# Interface mutations in a minibinder against ribosomal protein uL23

The target was large ribosomal subunit protein uL23 from Bacillota.

Target sequence: MRLPQDIILKPHITEKSNMEIAAGKYTFVVDINSTKTEIKKAVEALFSVKVLQVNTMKYEGKVKRNGVHEGPRADWKKAVVKIDTDPKPESYLTKGGKAVSNNKKYKSSIEEFGVAQ

Starting binder sequence: SMVRMELRRLVRAAEREPGFREEARVFRRIYDSGEVDLRELRRELKIALRKWKEPALGNQRIFRVYLRMKAVLGPVEAQMEAEAAQ

A model of the two together, with the target as the first chain:
């Protein structure tokens, strides 16, 4: 039984990932065994955002320094999470043409990463 | 309850981290009081989240405790919202 805080390990902050925030994309280091669905649910639970897409990439942890290794050599997984930056109640999902609003309020950004104004 | 379960996990995580001693004492007191005062817990969580927001970006150990605080806040706000809708 995996908790959201055990799936999302740390932010992955680079010049590229910071620039992608403007497009609603946030990058994390995640548990190597996590699935896209687990990552989606974890991000939604932790940050109260609506996740539209999750892309994952697996990287080799083969960093070495003069035969001395100070850190873990394990592979790691990166997740780029795209969120809905203009979330609205899903009133047009009804089949009868009746407006039905979702009581959940989604944030438009993950505040912890933004230099949002 | 979901809140009480997540709060227990937060307390244990915060007690293991020396930088969070103040927060751990506050969260322990709220947890040990029996019936969790949701307004007090939400207030203390928001204070702690504001304090640690920037440090969490630079330190994985801080980030993990920070995420546990968020994991408690979500259910707290959901429960308070549900009770207010009655």
């Amino acid at each position: 039984m995996r908790l959201p805080q055990d799936i999302i390990l740390k932010p992955h902050i680079t010049e590229k990932s910071n620039m992608e925030i403007a497009a609603g994309k946030y990058t994390f280091v995640v548990d190597i065994n996590s699935t896209k669905t687990e990552i989606k649910k974890a991000v939604e639970a932790l940050f109260s955002v609506k996740v539209l897409q999750v892309n994952t990439m697996k990287y080799e942890g083969k960093v070495k320094r003069n035969g001395v290794h100070e850190g873990p050599r394990a592979d790691w997984k990166k997740a780029v999470v795209k969120i809905d930056t203009d979330p609205k109640p899903e009133s047009y999902l009804t089949k009868g043409g009746k407006a039905v609003s979702n009581n959940k309020k989604y944030k438009s950004s993950i505040e912890e990463f933004g230099v949002a104004q | 309850s979901m809140v009480r379960m997540e709060l227990r996990r937060l307390v244990r995580a915060a007690e293991r981290e020396p930088g969070f001693r103040e927060e751990a004492r506050v969260f322990r007191r709220i947890y040990d009081s029996g019936e969790v005062d949701l307004r007090e817990l939400r207030r203390e969580l928001k204070i702690a989240l504001r304090k640690w927001k920037e440090p969490a970006l630079g330190n994985q150990r801080i980030f993990r405790v920070y995420l546990r605080m968020k994991a408690v806040l979500g259910p707290v706000e959901a429960q308070m919202e549900a009770e207010a809708a009655q």

All structures were predicted, and the binding outcomes were computed from them rather than measured.

## R9E

The R9E mutation in binder helix 1 left predicted affinity essentially unchanged. The arginine had rested against target L3, whereas glutamate found no steady partner, suggesting that this contact contributed little. The starting sequence remained the working design.

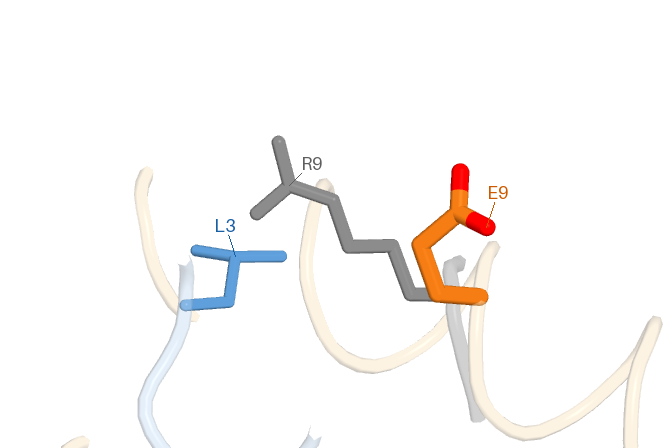
R9E near target L3, with the old side chain in gray, the new one in orange and target residues in blue. The close-ups each come from a single predicted structure, whose polar contacts are dashed; the description keeps to bonds found in a majority of the models.

## F63Q/Y66Q/L67K

Predicted affinity decreased with F63Q/Y66Q/L67K in helix 4, and the variant was dropped. Binder F63 had covered target I8 through P11, Y66 had hydrogen-bonded to target E112, and L67 had met target I8, L46 and F47. The variant could not be placed reliably on the target. Polar replacements probably suited this largely nonpolar surface poorly, although their separate effects were unresolved.

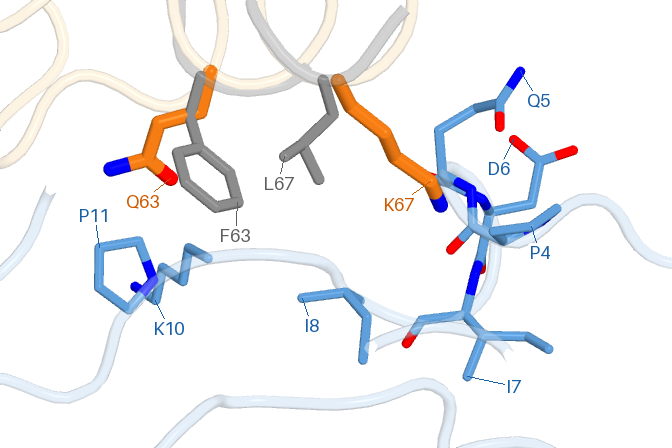
L67K and F63Q, overlaid on the earlier design's pose, near target Q5, I8, K10 and P11.

## E6M/R68H

E6M/R68H produced a large increase in predicted affinity and became the working design. In helix 1, M6 traded the glutamate's hydrogen bond to target Q5 for nonpolar contact with target L3. In helix 4, H68 stayed against Q5 but lacked the arginine's salt bridge to target D6. Binder K53 also gained a salt bridge to target E111, and binder K70 a hydrogen bond to the backbone of target L46. Removing an acidic side chain near target D6 may have helped, but this variant did not separate the two mutations.

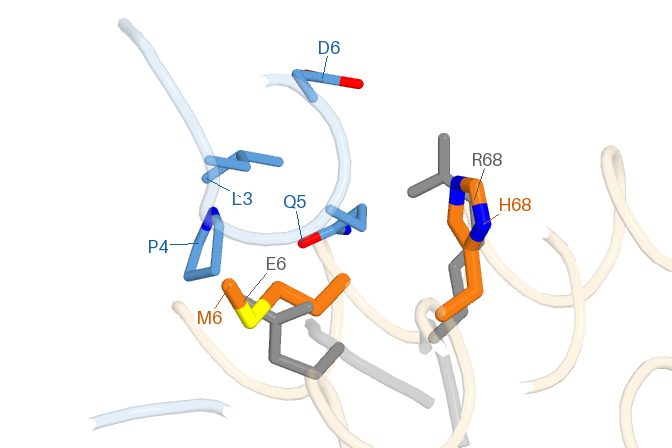
E6M and R68H with target L3, P4, Q5 and D6.

## R9L

R9L had no appreciable effect on predicted affinity and was not kept. Leucine only grazed target L3 and gave up the arginine's salt bridge to target D6. Binder R64 paired with D6 instead, which may have compensated.

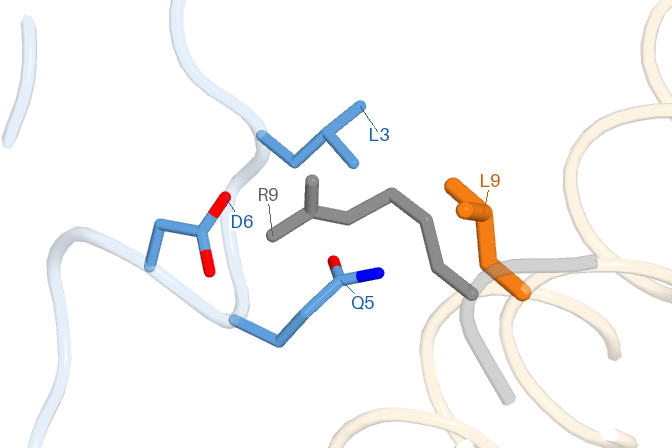
R9L beside target L3, Q5 and D6.

## L67I

With L67I in helix 4, predicted affinity increased, and the mutation was carried forward. Isoleucine retained contact with target L46 and F47 and met Q5 in place of I8, while binder M6 eased away from target L3. Isoleucine branches closer to the backbone than leucine, a shape that may have fitted this hydrophobic patch better.

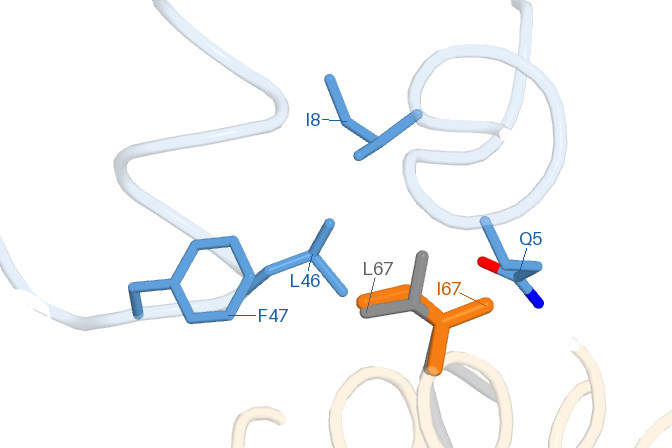
L67I among target Q5, I8, L46 and F47.

## R39E/E54R/K70L

A large decrease in predicted affinity followed R39E/E54R/K70L, which was discarded. Binder R39 and E54, in helix 3, had made no lasting target contact. In helix 4, K70 had lain along target L46 and F47 and formed a salt bridge to E112, despite the nearby positive charge of target K107. Losing that bridge was a plausible cause, but the variant's binding mode was uncertain, and the charge reversals could also have mattered.

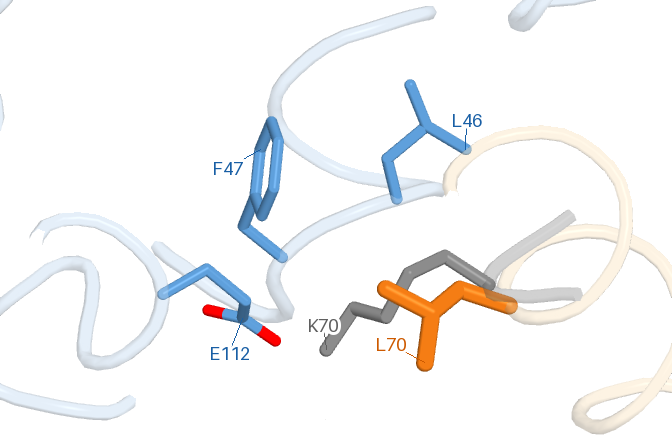
K70L with target L46, F47 and E112.

## K53N/Q60D

Predicted affinity held steady with K53N/Q60D, so neither mutation was retained. In helix 3, N53 lost the lysine's salt bridge to target E111 and scarcely reached E112. In helix 4, D60 replaced a hydrogen bond to target K10 with a salt bridge. These changes may have offset each other, or both may have been minor.

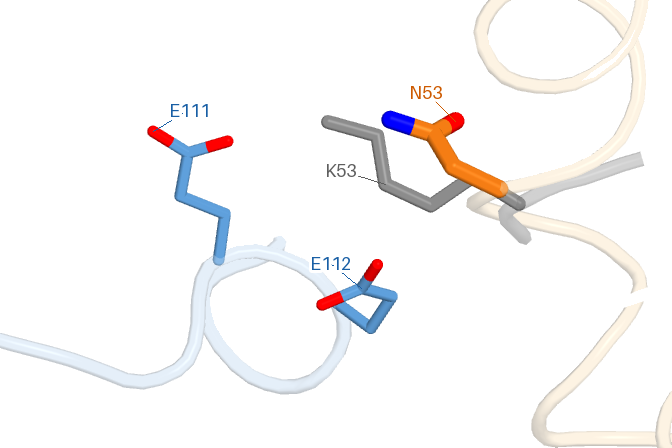
K53N near target E111 and E112.

## R9L/H68Y

R9L/H68Y sharply decreased predicted affinity and was set aside. Binder R9 had engaged target L3 and D6, and binder H68 had touched target Q5; the variant yielded no dependable bound arrangement. Because R9L alone had been neutral in an earlier background, the bulkier tyrosine was the likelier cause, although a combined effect remained possible.

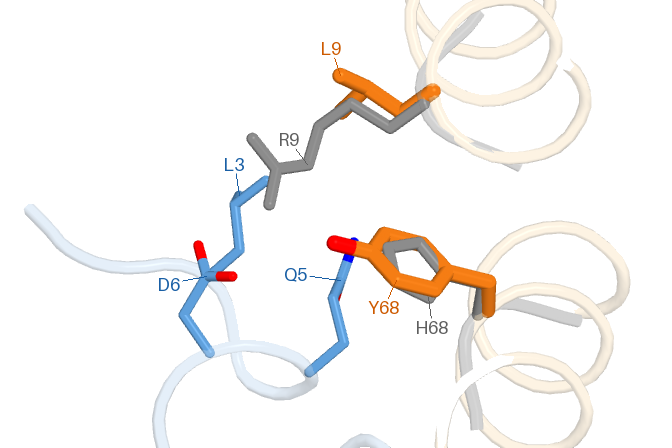
R9L and H68Y with target L3, Q5 and D6.

## Q60P/H68R

Q60P/H68R made little difference to predicted affinity, and the working design stood. Proline lost the glutamine's hydrogen bond to target K10, and binder R64 lost its hydrogen bonds to the backbone of target Q5 and I8. Possibly balancing this, R68 restored the salt bridge to target D6, and binder F63 gained contact with I8.

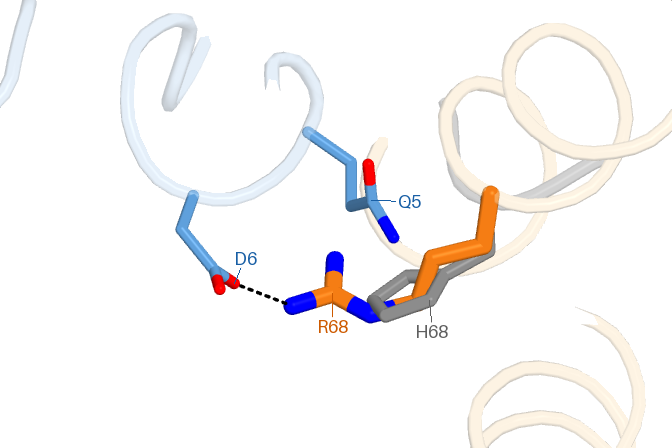
H68R beside target Q5 and D6.

## M6Y/R9L/Q60S

The M6Y/R9L/Q60S variant roughly matched the working design in predicted affinity and was not adopted. Y6 met target L3 more fully than methionine had, but binder M5 lost that contact. Leucine at binder position 9 gave up the salt bridge to target D6, and S60 lost the hydrogen bond to target K10. These binder positions appeared fairly tolerant.

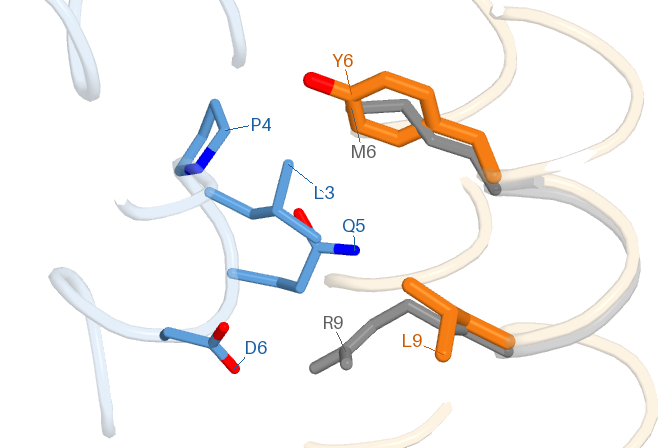
M6Y and R9L near target L3, P4, Q5 and D6.

## L57H

L57H in helix 3 decreased predicted affinity, so leucine stayed. It had nestled against target P11, E112 and F113, whereas histidine only skimmed I13, E112 and F113. The more polar, flat ring probably filled this site less well.

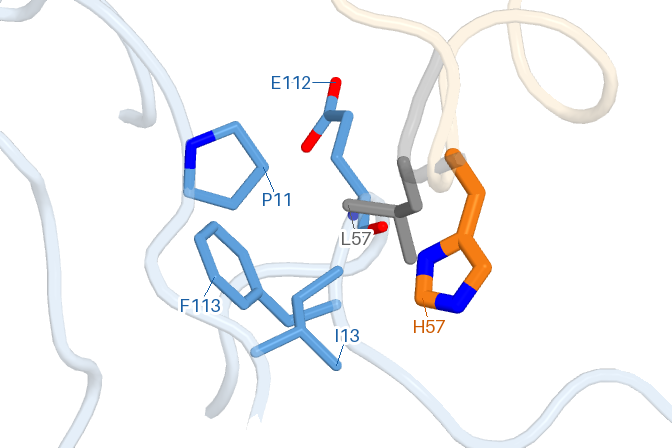
L57H among target P11, I13, E112 and F113.

## H68R

On its own, H68R left predicted affinity about level and was not carried forward. Arginine kept the contact with target Q5 and added a salt bridge to D6, but binder K53, Q60 and R64 each lost polar contacts. The neutral reversal suggested that E6M had driven the earlier E6M/R68H gain, although the background now included I67.

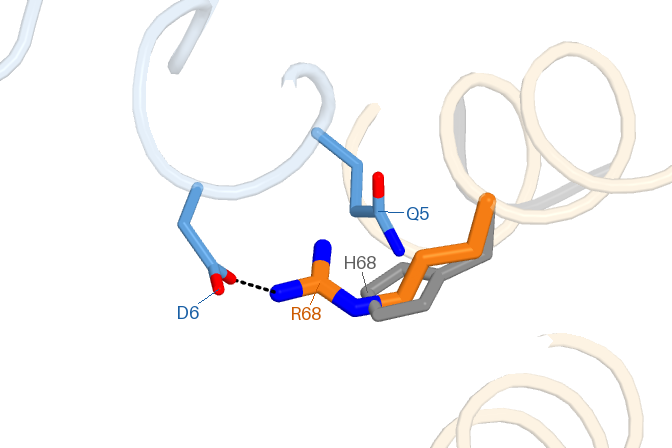
H68R with target Q5 and D6.

## L57M/F63G/R64A

Predicted affinity decreased steeply with L57M/F63G/R64A, and the variant was rejected. M57 still met target E112 and F113 but no longer P11. Glycine left only a trace of the phenylalanine's contact with target L9, K10 and P11, and A64 lacked the arginine's hydrogen bonds to the target backbone. The binder shifted, and its I67 lost contact with target F47. Removing the aromatic ring plausibly weakened the central packing, but no mutation was isolated.

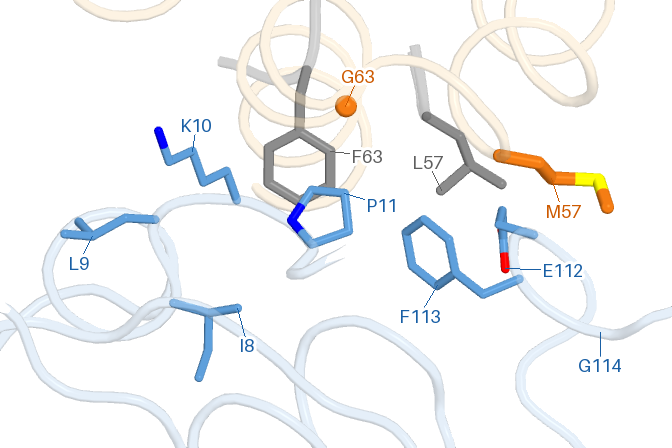
L57M and F63G near target I8 through P11 and E112 through G114.

## M5F

No clear change in predicted affinity came from M5F in helix 1, and methionine was retained. Both side chains leaned on target L3, so the ring apparently offered no advantage there.

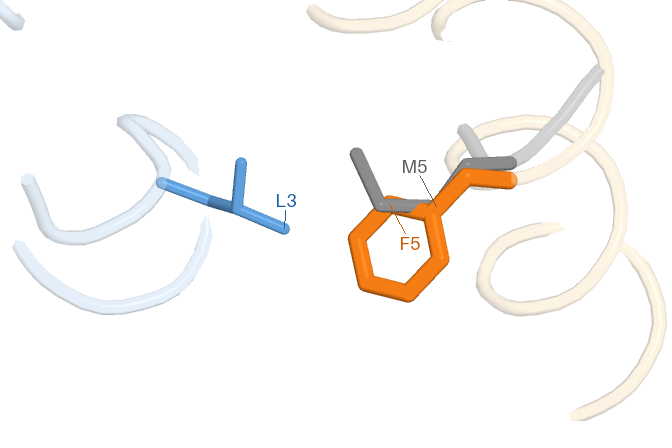
M5F beside target L3.

## K53V/Q60A/H68R

K53V/Q60A/H68R increased predicted affinity, and all three mutations entered the working design. V53 gave up the salt bridge to target E111, stayed against E112 and added nonpolar contact with V115. A60 only brushed target K10, while R68 again paired with target D6. Binder M6 and F63 regained contact with target L3 and I8, respectively, although binder M5, R9 and L57 each lost an interaction. Since H68R alone had been neutral, valine's new packing was an attractive explanation, but contributions from A60 or the combination could not be excluded.

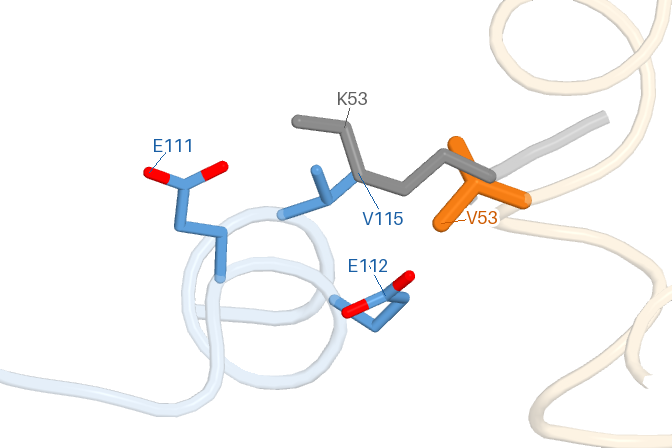
K53V with target E111, E112 and V115.

## A71L

A71L in helix 4 caused a large decrease in predicted affinity and was not kept. Alanine had sat against target Q5, and leucine also reached target P4 and L46. However, binder M6 and R9 lost contact with target L3, and binder R68 no longer lay against Q5. The larger side chain may have wedged the neighboring surfaces apart.

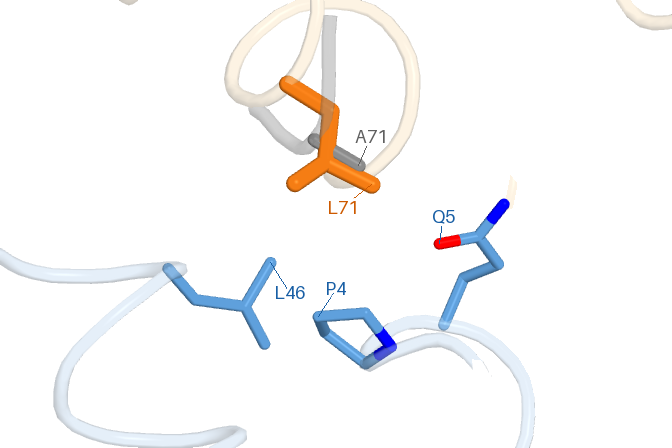
A71L near target P4, Q5 and L46.

## E6M/K53V/Q60A/L67I and the target's preferences

The best design overall carried E6M/K53V/Q60A/L67I, with position 68 restored to arginine. Its modelled interface was confident, and its predicted affinity was far above that of the start.

Final binder sequence: SMVRMMLRRLVRAAEREPGFREEARVFRRIYDSGEVDLRELRRELKIALRKWVEPALGNARIFRVYIRMKAVLGPVEAQMEAEAAQ

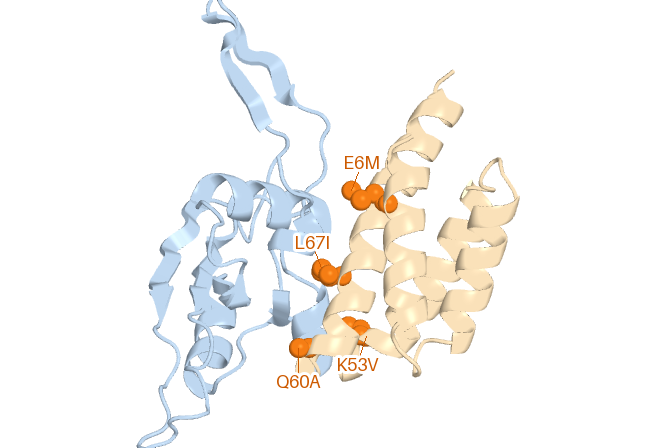
The final complex, with the target in pale blue, the binder in pale orange and side chains that differ from the start as orange spheres.

The predictions favored a hydrophobic center on binder helix 4, with aromatic F63 across target I8 through P11 and branched I67 against target L46 and F47. Around it, they favored nonpolar side chains: M6 at target L3, V53 at target V115, and L57 at target I13 and A116. Binder Y66 and K70 gave target E112 a hydrogen-bond donor and a positive charge, although neither was mutated alone.

Binder positions 5, 9 and 60 tolerated substitution, and position 68 accepted histidine or arginine, so an added salt bridge did not reliably increase predicted affinity. The models preferred small alanine to leucine at position 71 and disfavored histidine at 57. Less directly, the combined variants argued against tyrosine at 68, polar residues at 63 and 67, and removal of the F63 ring or the K70 charge.